The target is the bacterial Phage-Barnase-EndoU-ColicinE5/D-RelE like nuclease 3 domain-containing protein.

Target sequence: MGSRKFLQKRNLLEESKSKIKDYDAIIGRTRKDYELLRKIGIPCKAFIDGNQIQTIQVTKQCWNHIFKHPIKRQSRIEKLERALCLNMAIKLLERTTTYQEVSRERDKGGNQHLFFGIIGYIRGNRIKVVIRKQEKNTDAKFILFSFYQTSQAPIRKDEEKKLL

Starting minibinder sequence: GDDDDIDDDDAKELKKLIKRFFGGEYEDYAEKKVRRALENGDDDIEIDEKDLAELTDDSDIDIEFLAEFIKLYAAFALN

Modelled complex:
Amino acid sequence: MGSRKFLQKRNLLEESKSKIKDYDAIIGRTRKDYELLRKIGIPCKAFIDGNQIQTIQVTKQCWNHIFKHPIKRQSRIEKLERALCLNMAIKLLERTTTYQEVSRERDKGGNQHLFFGIIGYIRGNRIKVVIRKQEKNTDAKFILFSFYQTSQAPIRKDEEKKLL
Amino acid sequence: GDDDDIDDDDAKELKKLIKRFFGGEYEDYAEKKVRRALENGDDDIEIDEKDLAELTDDSDIDIEFLAEFIKLYAAFALN
């Protein structure tokens, strides 16, 4: 009885360690790619609010917002999905020429910020990316604020180009 | 920390992620590899990244990233 239970427990621990290692490899790669993006930004050729964008600035705050929710714990599957959404958000920003939504919010220092919603389809997945720019500061960069998949059904690949 | 464990239902969810974000041809590839491994009594699969690259003409797919997802799916499916 004790020997058999010890062996079963050890086998479960070894299996769990192997699966955690594979999960950690995916998330670890995603983090390394994100850290590179923090250094170099995401290429973007859009012309928005009178500005020719060349790069979108990427921040630690966006990573923490997406992957390290301070109150709600995320399942491993949810984190994997968000890693896939990051990959698609990058592709969307690289391809987009415009935006579909805009809103304005004031920060605590009284500065106005414009939030642009960029919506498109990557391999049939409807992705929304939000970028932010401080209004009235022509030197301010566009900053990646948020990204996620929306709830609409996938569409055909040829229809995706009409939305970019 | 992450307190959630991946359980037996997670193999199905991983397969859905592969289909949704990469395509059905890669889901089919992953299922075929797992089926062959089960038939042979193997507890792991081997992935040839050239085979993955040849399944589609979509150059935007990160084949190494895809292979990591397929390996993770196989780890749960061969459990």
């Amino acid at each position: 009885m004790g020997s058999r239970k010890f062996l079963q427990k050890r086998n479960l621990l070894e299996e769990s360690k192997s699966k955690i290692k594979d999960y950690d490899a995916i998330i670890g790669r995603t983090r390394k790619d994100y850290e590179l993006l923090r250094k170099i930004g995401i290429p973007c050729k859009a012309f928005i609010d009178g500005n020719q964008i060349q790069t979108i600035q990427v921040t630690k705050q966006c990573w923490n917002h997406i992957f390290k929710h301070p109150i709600k714990r995320q399942s491993r599957i949810e984190k994997l999905e968000r890693a896939l959404c990051l990959n698609m958000a990058i592709k969307l920003l690289e391809r987009t020429t415009t935006y579909q939504e805009v809103s304005r919010e004031r920060d605590k220092g009284g500065n106005q910020h414009l939030f642009f919603g960029i919506i498109g389809y990557i391999r049939g997945n409807r992705i929304k990316v939000v970028i932010r720019k401080q209004e009235k500061n022509t030197d301010a960069k566009f900053i990646l604020f948020s990204f996620y998949q929306t709830s609409q059904a996938p569409i055909r690949k040829d229809e995706e180009k009409k939305l970019l | 920390g992450d307190d959630d464990d991946i359980d037996d239902d997670d193999a199905k969810e991983l397969k859905k992620l592969i289909k949704r974000f990469f395509g059905g041809e890669y889901e089919d590839y992953a299922e075929k590899k797992v089926r062959r491994a089960l038939e042979n009594g193997d507890d792991d699969i081997e992935i040839d990244e050239k085979d993955l690259a040849e399944l589609t003409d979509d150059s935007d797919i990160d084949i190494e990233f895809l292979a990591e997802f397929i390996k993770l799916y196989a780890a749960f499916a061969l459990n």

Every structure and binding effect described here is computed rather than measured.

## Mutant 1: D10E, F65Y

Together, D10E and F65Y are predicted to be neutral. In the binder's first helix, position 10 trades contact with target I77 for a salt bridge to target R76. In its fourth helix, Y65 hydrogen-bonds to target T30 but leaves L84, while binder E68 loses its salt bridge to target R29. Gains and losses may cancel, and the starting design remains the baseline.

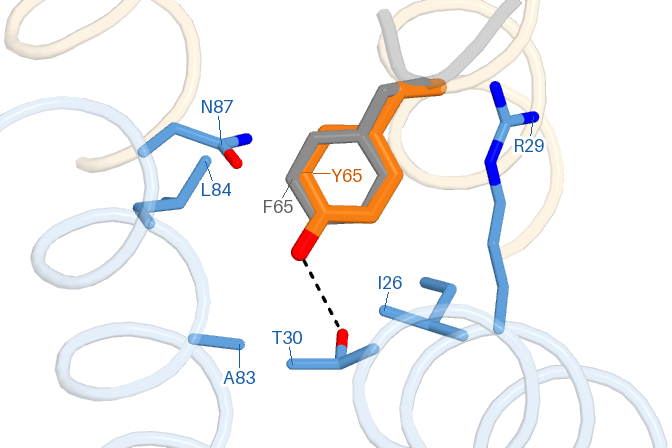
F65Y beside target I26, R29, T30 and L84, with the old side chain gray, the new one orange and target residues blue. These views use one predicted model apiece and draw its polar contacts as dashes; the text follows the consensus of the predictions, so the two can differ.

## Mutant 2: D4Y, F21L, L72K

The replacements D4Y, F21L and L72K are predicted to be severely damaging. No reliable complex emerges, so only the old contacts offer clues. Binder D4 only grazes the target, but F21 covers target L84, C85 and M88, and L72 meets target I26. Shrinking the ring or charging the leucine's site could undermine hydrophobic packing.

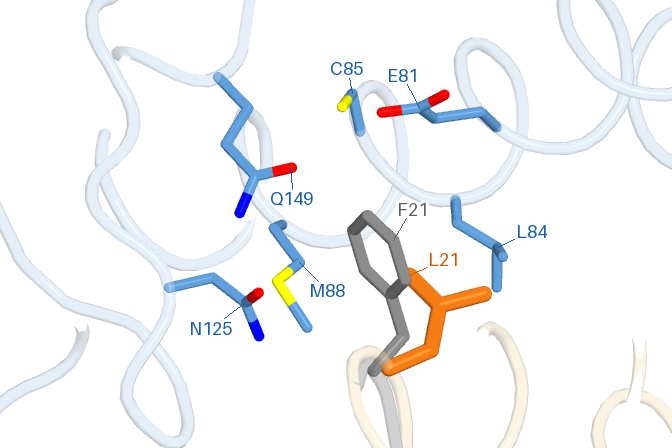
F21L laid onto the baseline pose, near target L84, C85 and M88.

## Mutant 3: L17Q, F65L, F69Y

With L17Q, F65L and F69Y, the binder is predicted to bind more weakly. Q17 and Y69 hydrogen-bond to the target backbone at I77 and L80, respectively, while L65 retains little of the phenylalanine's contact with target I26, R29 and L84. The new bonds may not repay looser packing and the burial of polar groups.

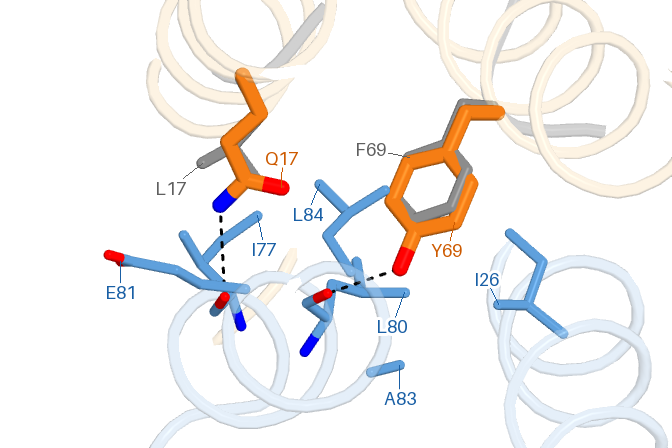
F69Y and L17Q among target I26, I77, L80, E81 and L84.

## Mutant 4: D4Y, D60E, D62Q

Combining D4Y, D60E and D62Q is predicted to be highly deleterious, and leaves the binder's placement uncertain. In the baseline, loop residues D60 and D62 form salt bridges with target R95 and R29. Lengthening one and neutralizing the other might disrupt these pairs, although D4Y, shared with mutant 2, is also suspect.

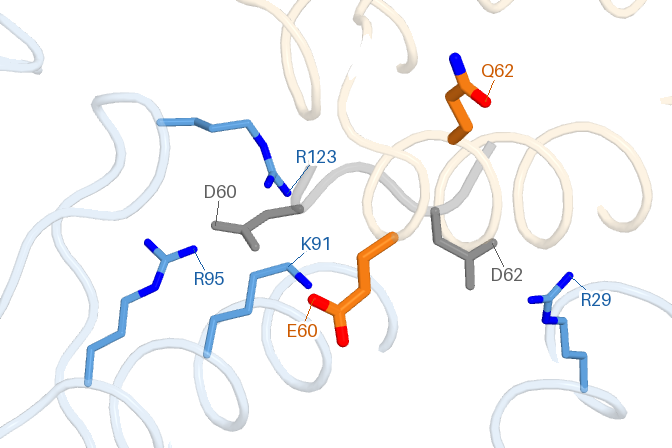
D60E and D62Q superimposed on the baseline pose, near target R29, K91 and R95.

## Mutant 5: E13K, F65M, F69V

The mutant carrying E13K, F65M and F69V is predicted to bind more tightly. K13 still meets target I77, and flexible M65 preserves contact with target I26, R29 and L84, whereas small V69 largely withdraws. Elsewhere, binder I6 reaches target I20 and Y23, and binder D10 hydrogen-bonds to Y23. Removing two bulky rings may let the binder settle differently, though no replacement is tested alone. This becomes the baseline.

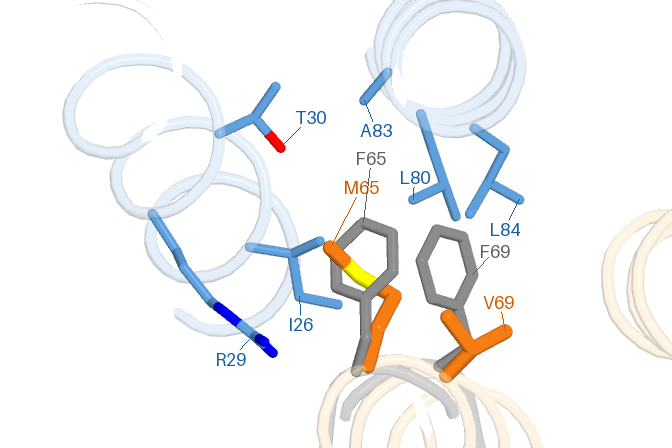
F65M and F69V facing target I26, R29, L80 and L84.

## Mutant 6: F21N, E68W, F76E

F21N, E68W and F76E are jointly predicted to be deleterious. W68 spreads across target A25, I26 and R29, and E76 pairs with target K19 but leaves Y23. N21 hydrogen-bonds to target Q149 yet abandons C85 and M88, and binder I6 loses its new contacts. Polar gains seem a poor exchange for this nonpolar coverage.

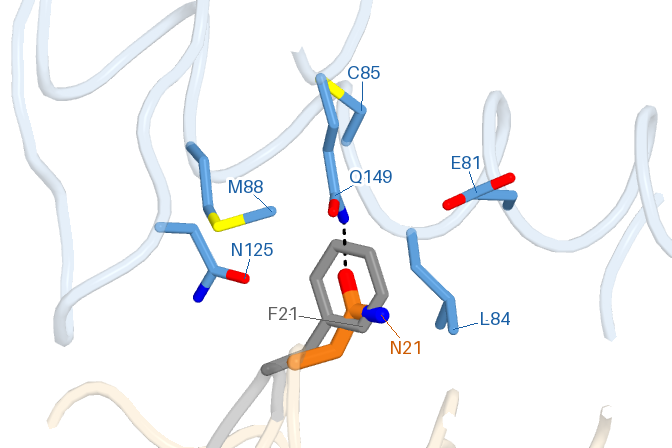
F21N beside target L84, C85, M88 and Q149.

## Mutant 7: V69L, L72Y

The pair V69L and L72Y is predicted to be damaging. L69 remains marginal to the interface, while Y72 expands from target Y23 to K19, D22, I26 and L80 as well. However, binder I6 and D10 both lose Y23. The larger ring may displace the binder's N-terminal segment, so a local gain can carry a cost elsewhere.

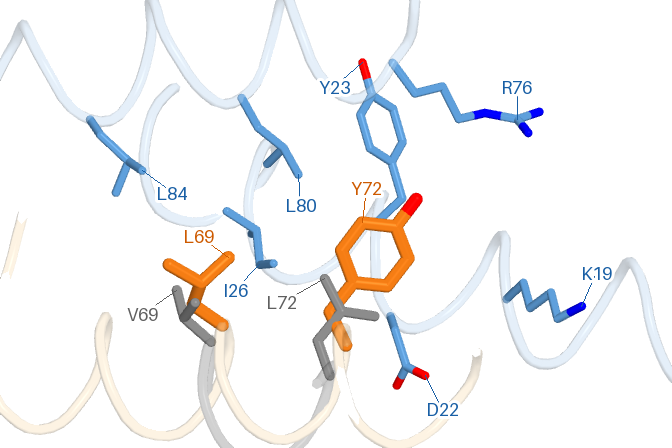
L72Y and V69L near target K19, D22, Y23, I26 and L80.

## Mutant 8: I6F, E68L

Introducing I6F and E68L is predicted to be advantageous. In the N-terminal loop, F6 keeps the isoleucine's contacts with target I20 and Y23 and adds K19, R76 and I77. L68 rests against target A25 as well as I26. Both plausibly bury more nonpolar surface, including the hydrocarbon stems of basic side chains. Both enter the baseline.

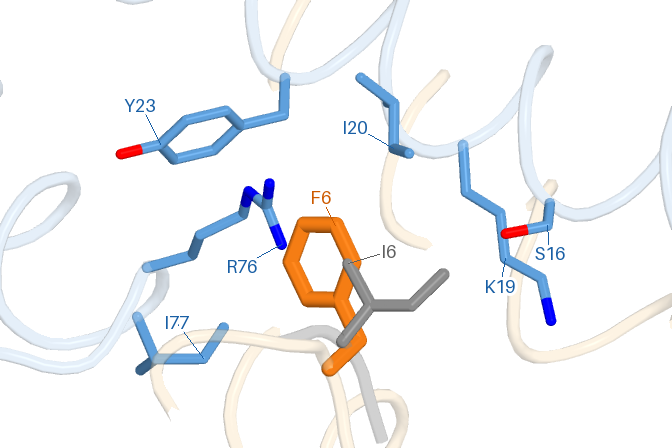
I6F among target K19, I20, Y23, R76 and I77.

## Mutant 9: F6W, E64W

Weaker binding is predicted for F6W with E64W. Despite its size, W6 loses target K19 and I20. W64 lies against target A25 and R29 but cannot form the glutamate's salt bridge to R29, and binder L72 loses target Y23 and I26. The tryptophans may be too bulky to seat well.

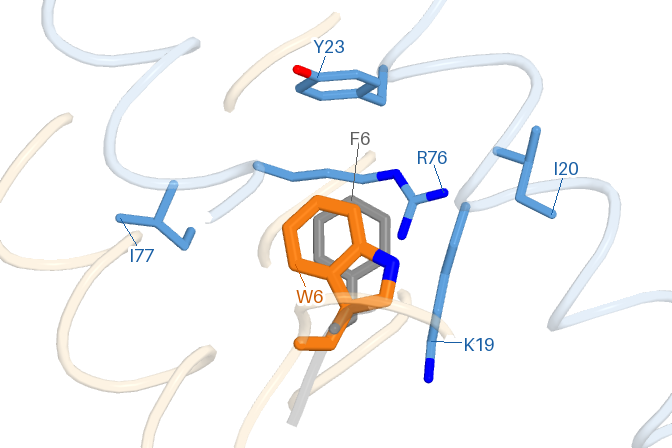
F6W beside target K19, I20, Y23, R76 and I77.

## Mutant 10: D3E, F6D, R20T

The set D3E, F6D and R20T is predicted to be deleterious. E3 drops a salt bridge to target R73, and D6 holds none of the phenylalanine's contacts. T20 keeps a backbone hydrogen bond with target N125, but loses the arginine's salt bridge to target E81 and hydrogen bond to Q149. Any of these losses could contribute.

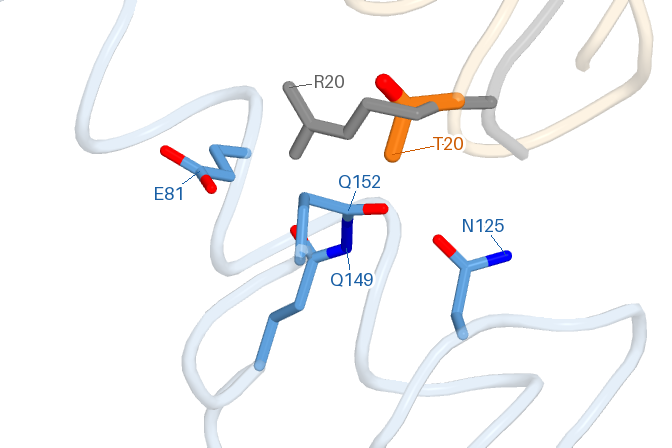
R20T near target E81, N125 and Q149.

## Mutant 11: F6T, L14R, D62E

A mutant with F6T, L14R and D62E is predicted to bind far more weakly, and its pose is unresolved. The baseline suggests possible causes. Threonine lacks the broad face of F6, arginine puts a charge where L14 meets target I77, and a longer acid at position 62 might approach target D33, already an uncomfortably close like charge.

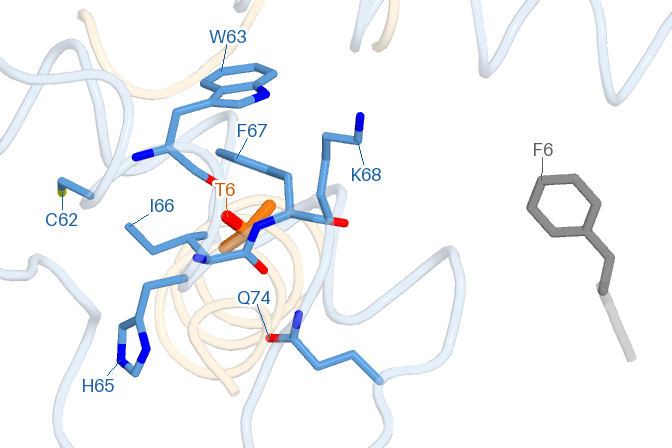
F6T overlaid on the baseline pose, with target residues including W63, H65, I66 and F67.

## Mutant 12: D4I, K71E, F76W

D4I, K71E and F76W together are predicted to be damaging. I4 touches target R76 but loses the aspartate's backbone hydrogen bond to it. Position 71 still only brushes target D22, now with a like charge, and W76 meets target K19 as before. Binder F6 loses target K19 and I20, suggesting a less well seated loop.

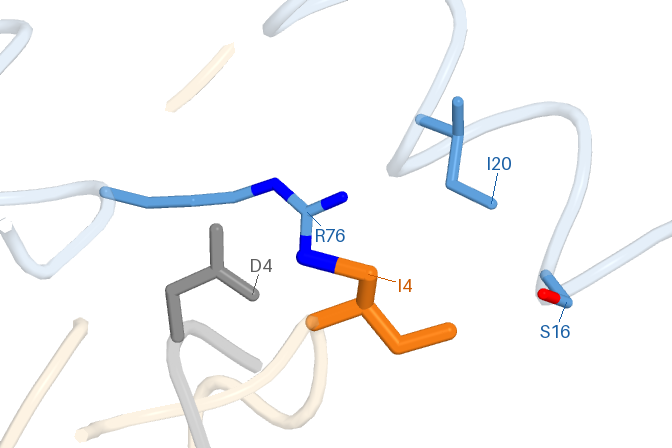
D4I near target S16, I20 and R76, with the old binder laid onto the new pose.

## Mutant 13: K13R, L72I

Pairing K13R with L72I is predicted to be strongly deleterious. R13 keeps the contact with target I77. I72 retains target D22 and Y23 but loses K19 and I26, and binder F6 loses target I20. Isoleucine branches nearer the backbone and may fit this site poorly, though these modest shifts do not fully explain so large an effect.

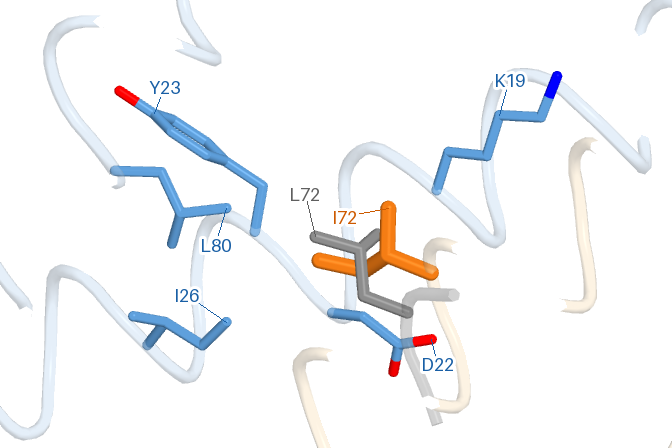
L72I beside target K19, D22, Y23 and I26.

## Mutant 14: L14I, D43T, A75R

The combination of L14I, D43T and A75R is predicted to be beneficial. I14 preserves contact with target I77, and loop position 43 has no lasting target contact either way. Where alanine scarcely reached the target, R75 lies along target S18 and K19 and forms a salt bridge with D22. That is the likeliest source of the gain, although it is not isolated. All three join the baseline.

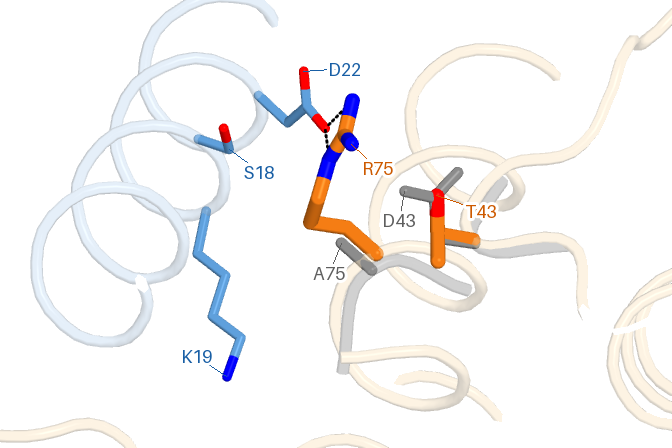
A75R and D43T, with target S18, K19 and D22.

## Mutant 15: D4K, F22W, L72I

Much weaker binding is predicted for D4K, F22W and L72I. K4 loses the backbone hydrogen bond to target R76, perhaps through charge repulsion, while W22 simply keeps target L84. I72 again lets go of target I26. The parallel with mutant 13 implicates L72I, though other replacements accompany it both times.

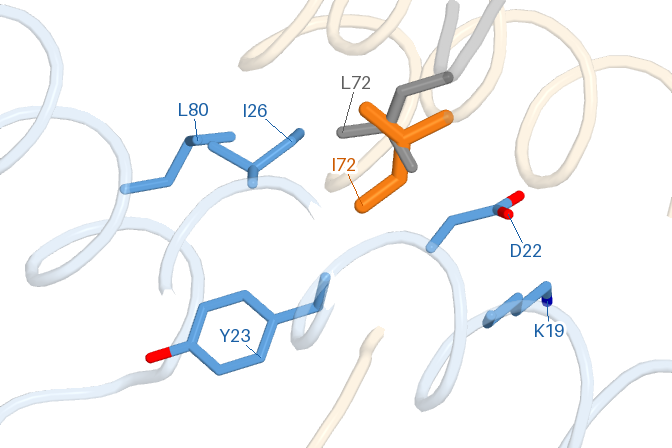
L72I near target D22, Y23 and I26.

## What the target favors

The best design is mutant 14, which carries I6F, E13K, L14I, D43T, F65M, E68L, F69V and A75R. It is predicted to bind far more tightly than the start, with a confidently modelled interface.

Final sequence: GDDDDFDDDDAKKIKKLIKRFFGGEYEDYAEKKVRRALENGDTDIEIDEKDLAELTDDSDIDIEMLALVIKLYARFALN

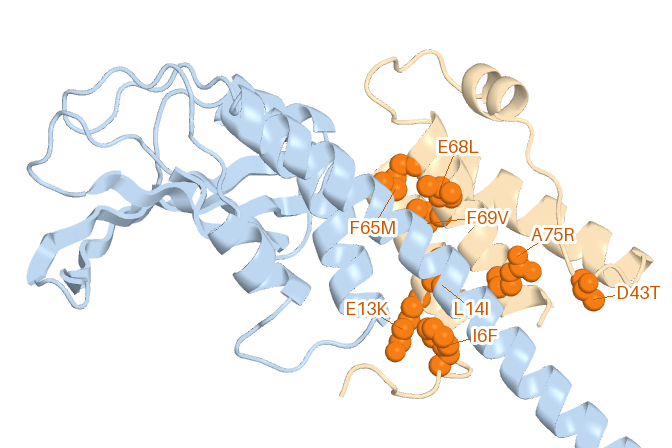
The final complex, with the target pale blue, the binder pale orange and side chains that differ from the start as orange spheres.

The predictions favor well-fitted nonpolar side chains against the target's helices. Binder F6 covers target K19, I20 and R76, while I14, L17 and F21 follow the surface from target I77 through L84 to M88. Binder M65, L68 and L72 surround target I26, with a small valine sufficient at position 69.

Around this core, they favor complementary charges: binder R20 and R75 against target E81 and D22, binder D60 against target K91 and R95, and binder D62 and E64 against target R29. Aspartate also appears preferable at binder position 4.

Because replacements come in groups, the cautions are inferences. The predictions disfavor tryptophan or small polar residues at binder position 6, shrinking F21, replacing L72, and giving up nonpolar packing or established salt bridges for an extra hydrogen bond or a bulkier ring.